User: What is the target?

Expert: It is a carrier domain-containing protein, possibly just one domain of it.

User: Here are the sequences.

Target: MSTLSNAANDPIRDYIVQEFLAGEDAEDLTDDFDLIESTVVNSLGLVRLISWISDTYGIPVDDIPLEPAAYRTLADIRDFVGRAAPAVA

Starting nanobody: QVQLVESGGGLVQAGGSLRLSCAASGRTVDKLIMGWFRQAPGKEREFVAAIKGRRGRTYYADSVKGRFTISRDNAKNTVYLQMNSLKPEDTAVYYCAAGLNPFRAGYSEDAYNYWGQGTQVTVSS

Backbone model:
Amino acid sequence: MSTLSNAANDPIRDYIVQEFLAGEDAEDLTDDFDLIESTVVNSLGLVRLISWISDTYGIPVDDIPLEPAAYRTLADIRDFVGRAAPAVA
Amino acid sequence: QVQLVESGGGLVQAGGSLRLSCAASGRTVDKLIMGWFRQAPGKEREFVAAIKGRRGRTYYADSVKGRFTISRDNAKNTVYLQMNSLKPEDTAVYYCAAGLNPFRAGYSEDAYNYWGQGTQVTVSS
Repeated sequence: MSTLSNAANDPIRDYIVQEFLAGEDAEDLTDDFDLIESTVVNSLGLVRLISWISDTYGIPVDDIPLEPAAYRTLADIRDFVGRAAPAVA
Repeated sequence: QVQLVESGGGLVQAGGSLRLSCAASGRTVDKLIMGWFRQAPGKEREFVAAIKGRRGRTYYADSVKGRFTISRDNAKNTVYLQMNSLKPEDTAVYYCAAGLNPFRAGYSEDAYNYWGQGTQVTVSS
């Protein structure tokens, strides 16, 4: 059961639910759900997602990966954001 | 890649029952939309039933509600269509289908990325 999400405050998940799930029940949006292969996030959606991440976490455009694979799952996105966001302390 | 193999079709008398199976490989069925469609001679393929998501939410065409039940066995990675009270108008090739995006409507064919080859069901009067 170690695969359960631990993202109680999860702006990335909240954004995906709001912008990509068209009001559908989000229970199946797990941390390992493939957003790219499923086409939940398509080419235009990826541009929107990248822009939102850059703005929300203050990640410079030059530090943002552009390949879809970096955004394949919620887990991948959180890992990338954790590495790329400006340091705290 | 998902591969789907239907089985269980055959000839049955009106009022009878039949259970179709769809064995899936490549992905677990509880992470997919799994659907049954059917196509009678000279007709367009039509939605029959779908099961999707981890909770196994089910959807049925109006023409089969109360007579058909879709279910799945995640351990066998298999989806079933129990067909009761069969009528001659249920005669068709039945197709199993799988879709990768569970946030799509299960009644639409374009929600499904993979299709089986079909199994014939013939209901005699």

Where is the site?

Expert: Numbering each chain sequentially, it spans target loop residues L21, E24 through T30, F33 and V40, plus helical E37 and S38, mixing acidic and hydrophobic side chains. All structures and effects on binding here come from a computer model, not from measurement.

User: The first variant is G53V/L100W. Binder G53 in CDR2 grazes target D28, and L100 in CDR3 rests against target E37 and S38. What happens?

Expert: Predicted affinity falls sharply, and the model finds no reliable placement. Both changes add bulk, so either could crowd the interface.

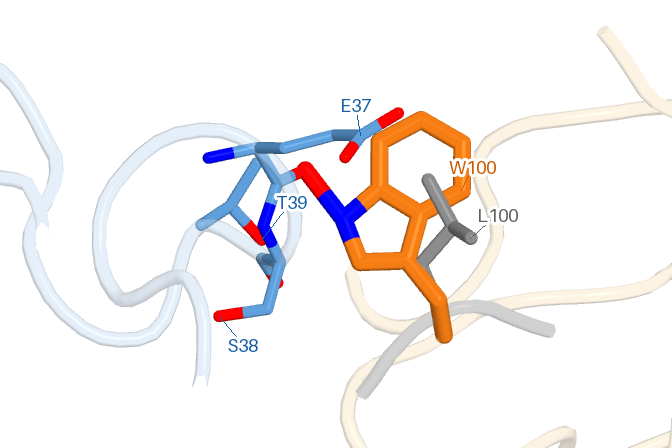
L100W near target E37, S38 and T39, with the old side chain gray, the new orange and target residues blue. Only one of the repeated predictions is pictured each time, with dashes for its possible hydrogen bonds; the text follows the consensus of the predictions, so the two can differ.

User: What about I33L/R57K? Binder I33 in CDR1 has no lasting contact, while R57 in CDR2 forms a salt bridge with target D25.

Expert: Predicted affinity rises, making this the baseline. L33 stays off the target and K57 only brushes target E24, which doesn't explain the gain. In this model, binder R55 pairs with target D25 as well as E27.

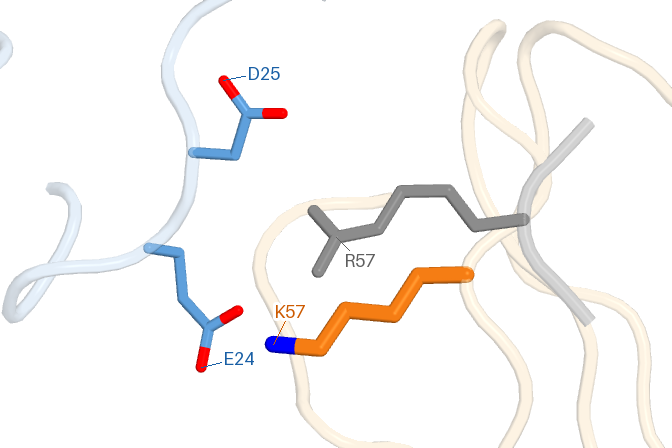
R57K beside target E24 and D25.

User: Next is G53N/Y59N, both in CDR2. G53 lightly touches target D28, and Y59 skims target E24.

Expert: It is expected to be a weaker binder. N53 settles against D28, N59 loses contact, and binder R54 drops its hydrogen bond to the target's E27 backbone. The larger residue at 53 may disturb its neighbor.

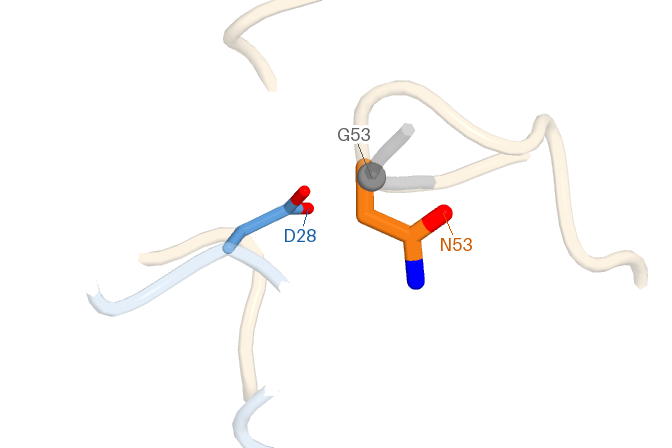
G53N beside target D28.

User: And P102I/R104L in CDR3? P102 lies against target F33, while R104 has no consistent partner.

Expert: Predicted affinity holds about level, so the baseline stays. I102 touches target D28 and F33, L104 remains uninvolved, and binder R54 stops packing against D28. Position 102 seems to tolerate a branched hydrophobic residue.

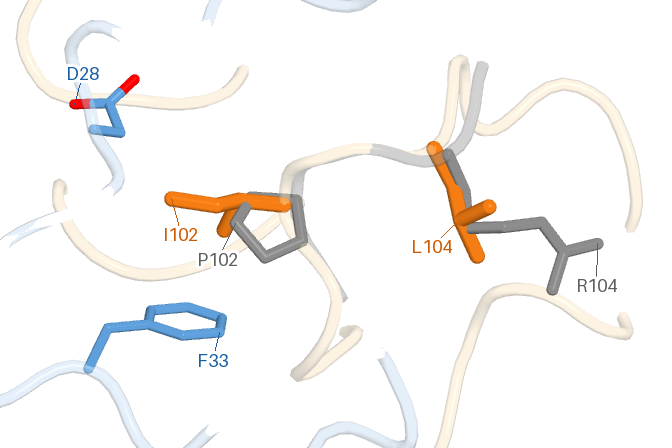
P102I/R104L with target D28 and F33.

User: How does Y59T/F103Q fare? Y59 grazes target E24, and F103 in CDR3 nestles among target L21, E24, D28, L29, F33 and V40.

Expert: A much weaker binder is expected. T59 loses contact, and Q103 reaches only target L21, A26 and D28. Binder K57 gains a salt bridge, but K52 and R55 each lose one. Polar glutamine probably replaces the ring poorly in this largely hydrophobic patch.

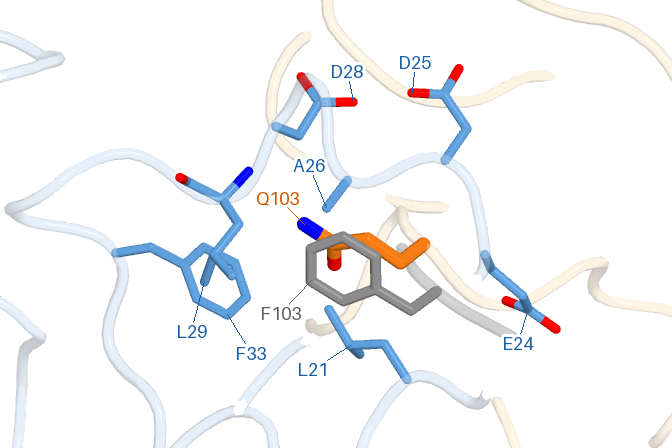
F103Q with target L21, A26, D28, L29 and F33.

User: Consider R55K/N101F. R55 in CDR2 bridges to target D25 and E27, and N101 in CDR3 brushes target S38 and V40.

Expert: Predicted affinity falls steeply, with no dependable binding arrangement. Lysine keeps the charge, so the bulky ring at 101 is the likelier cause, though it isn't isolated.

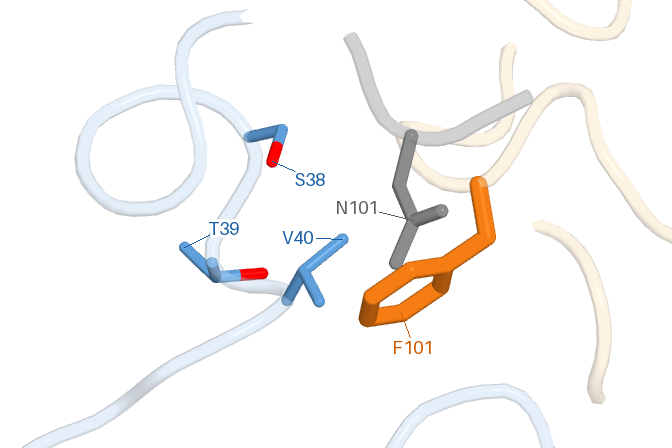
N101F near target S38, T39 and V40.

User: What of R54F/F103Y? R54 in CDR2 hydrogen-bonds to the target's E27 backbone and holds D28 through a salt bridge and a backbone hydrogen bond. F103 fills the hydrophobic patch.

Expert: This variant is expected to bind far more weakly, and its position is uncertain. F54 cannot form a salt bridge, while tyrosine may push a hydroxyl into nonpolar surroundings.

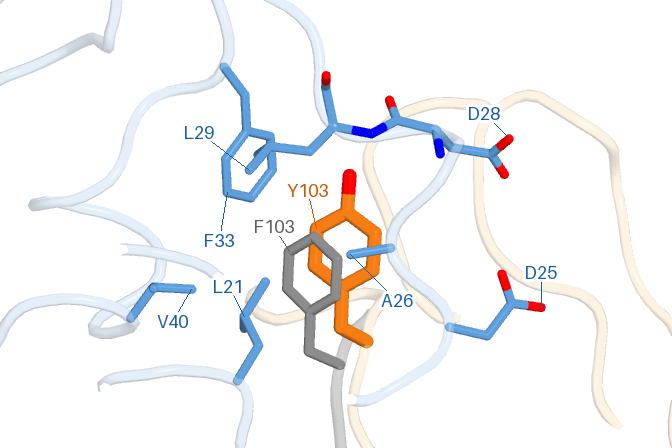
F103Y near target L21, L29, F33 and V40.

User: Then R27N/L100Y? R27 in CDR1 pairs with target E37, and L100 leans on E37 and S38.

Expert: There is a large fall in predicted affinity, and no trustworthy complex emerges. Removing a charge and adding a ring could each upset the contact with this helix.

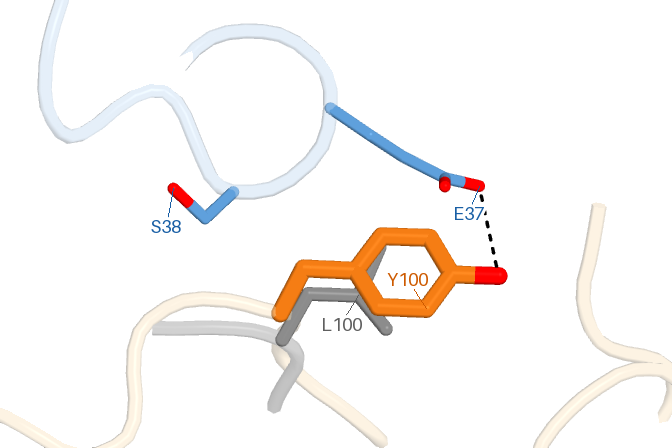
L100Y beside target E37 and S38.

User: In K52L/L100Q, K52 in CDR2 starts with a salt bridge to target E24, and L100 sits against the same helix. The result?

Expert: The model predicts a far weaker binder and cannot place it reliably. Leucine cannot pair with E24, and glutamine may pack less well at 100; their shares are unknown.

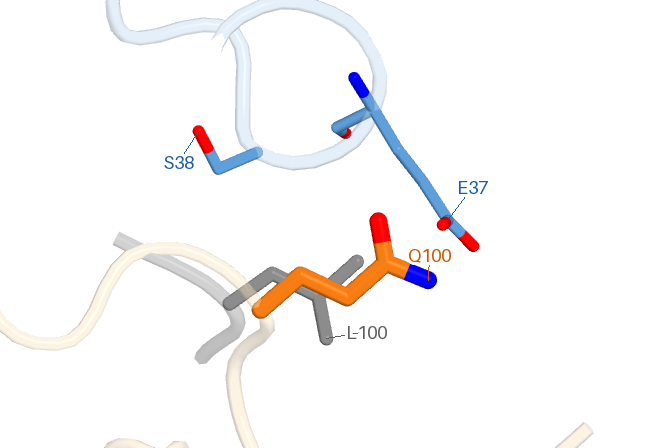
L100Q beside target E37 and S38.

User: How about R54K/A105P? R54 holds target E27 and D28, while A105 in CDR3 has no regular contact.

Expert: Predicted affinity falls. K54 keeps only the backbone hydrogen bond to D28, and P105 stays off the target. The lost contacts could matter, or proline could strain CDR3.

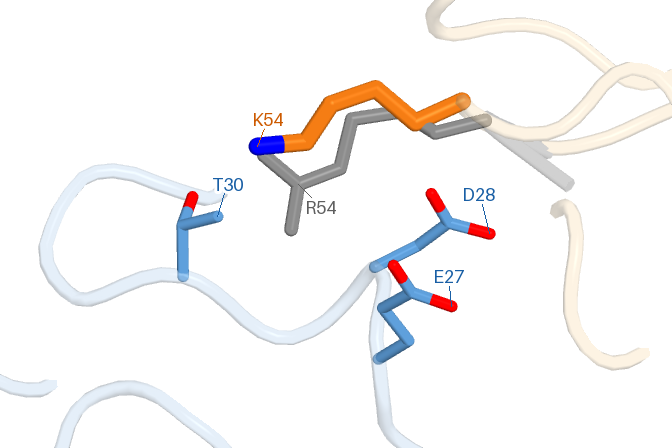
R54K near target E27, D28 and T30.

User: And R54K/L100H, changing the residues at target E27 and D28 and at E37 and S38?

Expert: Here predicted affinity falls heavily, leaving the arrangement unresolved. The drop exceeds that of the previous R54K variant, suggesting histidine suits position 100 poorly.

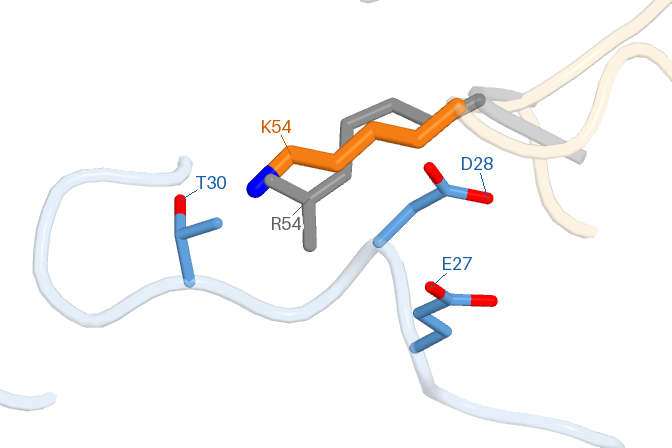
R54K with target E27, D28 and T30.

User: What does L33A/K52R do? Binder L33 has no stable target contact, and K52 pairs with target E24.

Expert: A weaker binder is predicted. Neither new residue holds the target, so the E24 salt bridge disappears although the charge remains. Arginine may fit poorly, or alanine may support the loops less well.

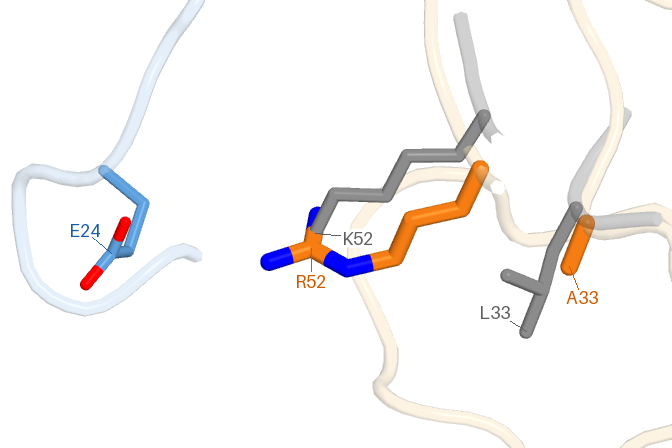
L33A/K52R with target E24.

User: Now Y59K/F103I. Y59 just reaches target E24, and F103 contacts the patch around target L21, L29 and F33.

Expert: Predicted affinity falls a long way, without a credible placement. Isoleucine is hydrophobic but may lack the ring's reach, though Y59K could contribute.

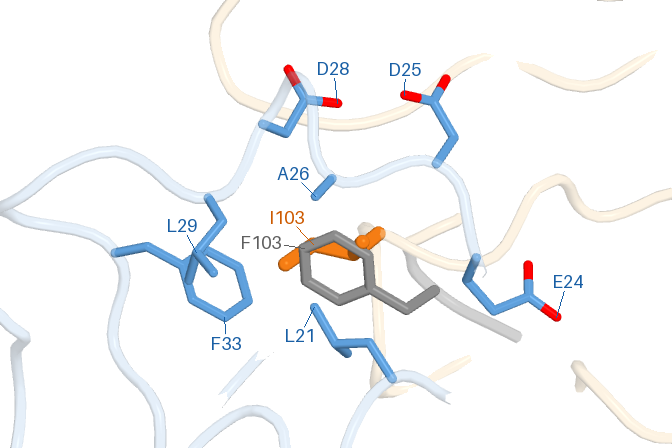
F103I near target L21, L29 and F33.

User: What follows from R55Y/F103E? R55 pairs with target D25 and E27, and F103 occupies that patch.

Expert: Expect a much weaker binder, for which the model settles on no clear orientation. Removing a positive charge and adding a negative one probably both work against this acidic site.

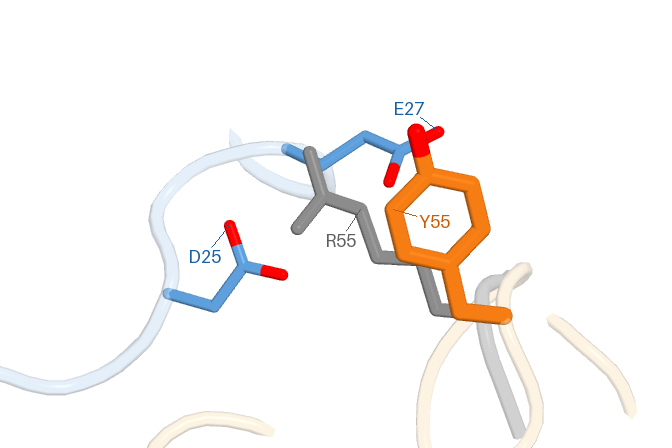
R55Y near target D25 and E27, with the variant laid onto the earlier design's pose.

User: And T28P/R54K? Binder T28 in CDR1 makes no sustained contact, while R54 holds target E27 and D28.

Expert: Predicted affinity is essentially unchanged, and the baseline stands. P28 stays clear, and K54 again keeps just the backbone bond to D28. Arginine's extra contacts therefore look dispensable, unless P28 compensates, which points to A105P and L100H in the earlier losses.

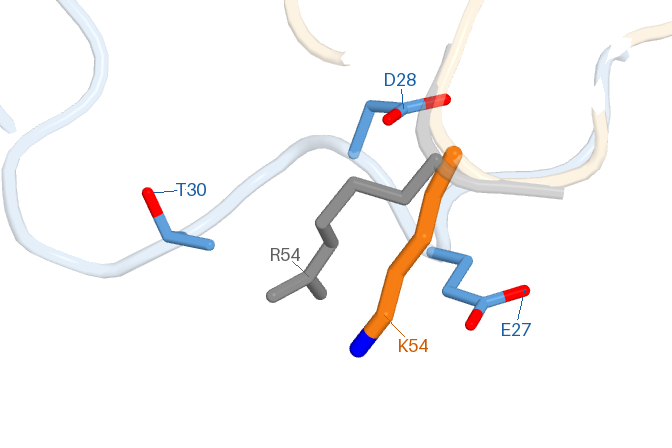
R54K beside target E27, D28 and T30.

User: How does P102Y/F103Y compare? P102 touches target F33, and F103 sits in the adjoining patch.

Expert: It is expected to be a far weaker binder, with no convincing fit. Two tyrosines may crowd the site. Both F103Y variants fare badly, but neither isolates the hydroxyl.

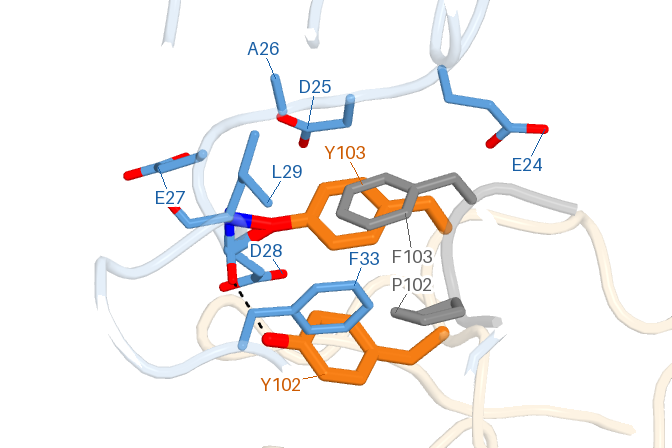
P102Y/F103Y near target D28, L29 and F33.

User: Take Y59L/L100Y. Y59 skims target E24, and L100 lies against target E37 and S38.

Expert: Predicted affinity falls markedly. L59 loses contact, while Y100 keeps both neighbors and adds a hydrogen bond to E37. Elsewhere, binder P102 and F103 gain contacts, but K52 loses its salt bridge and R54 its packing against target D28. The ring may shift the binder, although the K52 bridge also vanished with Y59T/F103Q.

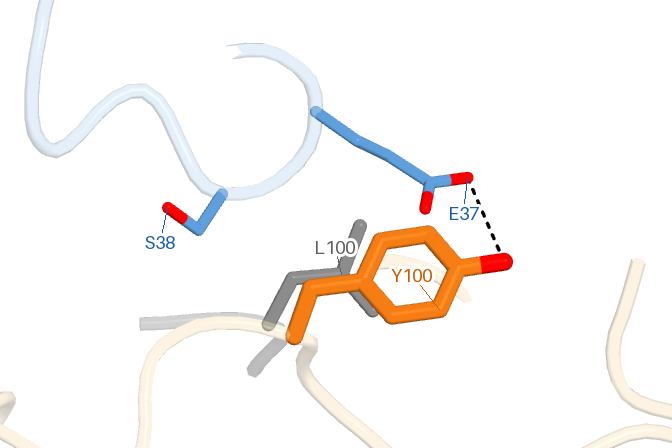
L100Y with target E37 and S38.

User: What about R55K/P102V? R55 bridges to target D25 and E27, and P102 rests on target F33.

Expert: This is expected to be a stronger binder and becomes the baseline. K55 keeps both salt bridges, V102 contacts target D28 instead of F33, and binder R54 no longer packs against D28. Valine may let CDR3 settle better, but neither change can be credited alone. The result also supports N101F as the earlier problem.

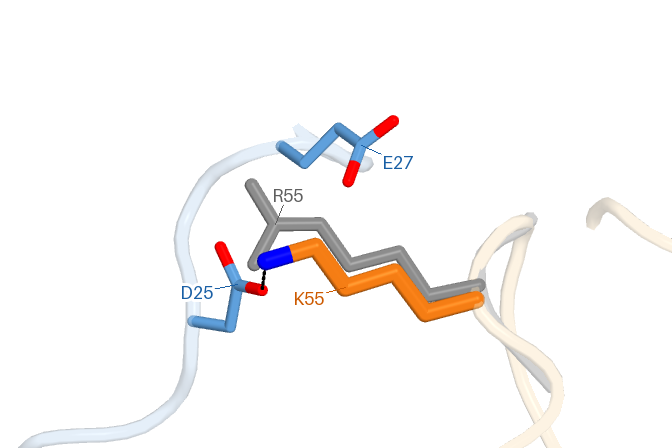
R55K beside target D25 and E27.

User: And L100K/N101G? L100 contacts target E37 and S38, and N101 contacts target S38 and V40.

Expert: Predicted affinity falls drastically, and the binder's placement becomes unreliable. Lysine might have paired with E37, but losing leucine's packing or loosening the loop with glycine may outweigh that.

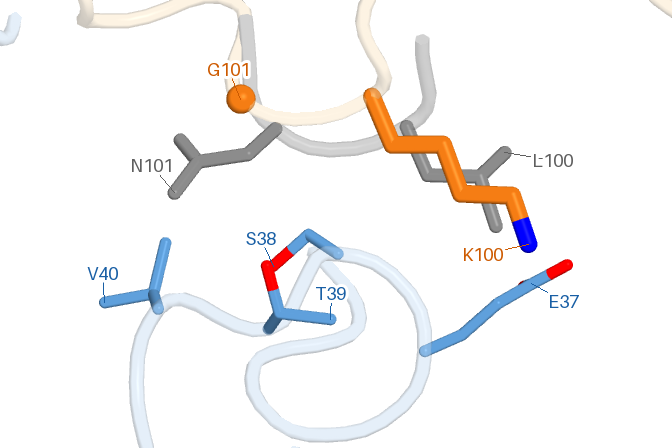
L100K/N101G near target E37, S38, T39 and V40.

User: Which design is best overall?

Expert: The one carrying I33L/R55K/R57K/P102V. Its predicted affinity is far above the starting design's, with moderate confidence in the modelled interface.

Final sequence: QVQLVESGGGLVQAGGSLRLSCAASGRTVDKLLMGWFRQAPGKEREFVAAIKGRKGKTYYADSVKGRFTISRDNAKNTVYLQMNSLKPEDTAVYYCAAGLNVFRAGYSEDAYNYWGQGTQVTVSS

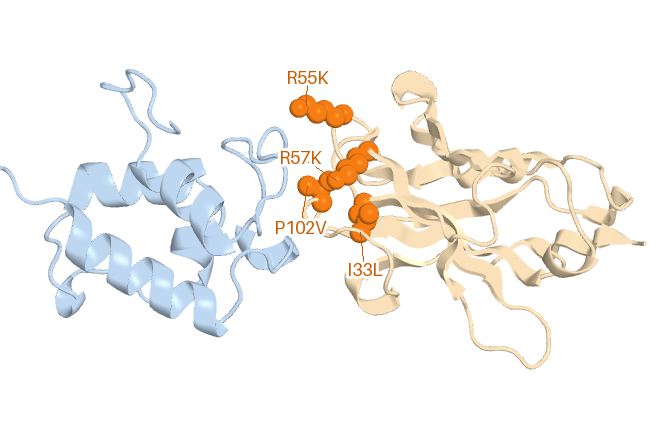
The final complex, with the target pale blue, the binder pale orange and side chains differing from the start as orange spheres.

User: What does this target want from a binder?

Expert: The predictions favor a hydrophobic anchor surrounded by positive charges, though paired changes make each assignment an inference. Binder F103 is the anchor, contacting target L21, L29, F33 and V40. Beside it, they favor leucine at 100 against target E37 and S38, asparagine at 101, and a compact hydrophobic residue such as valine at 102.

The charges are binder R27 for target E37, K52 for E24, and K55 for D25 and E27. Position 54 bonds to target D28 through the backbone and appears to accept arginine or lysine.

The predictions argue against replacing F103 or L100, putting aromatic rings at 101 or 102, and removing those positive charges. Binder G53 and Y59 also seem best kept despite their light contacts, since every variant changing either is expected to bind more weakly.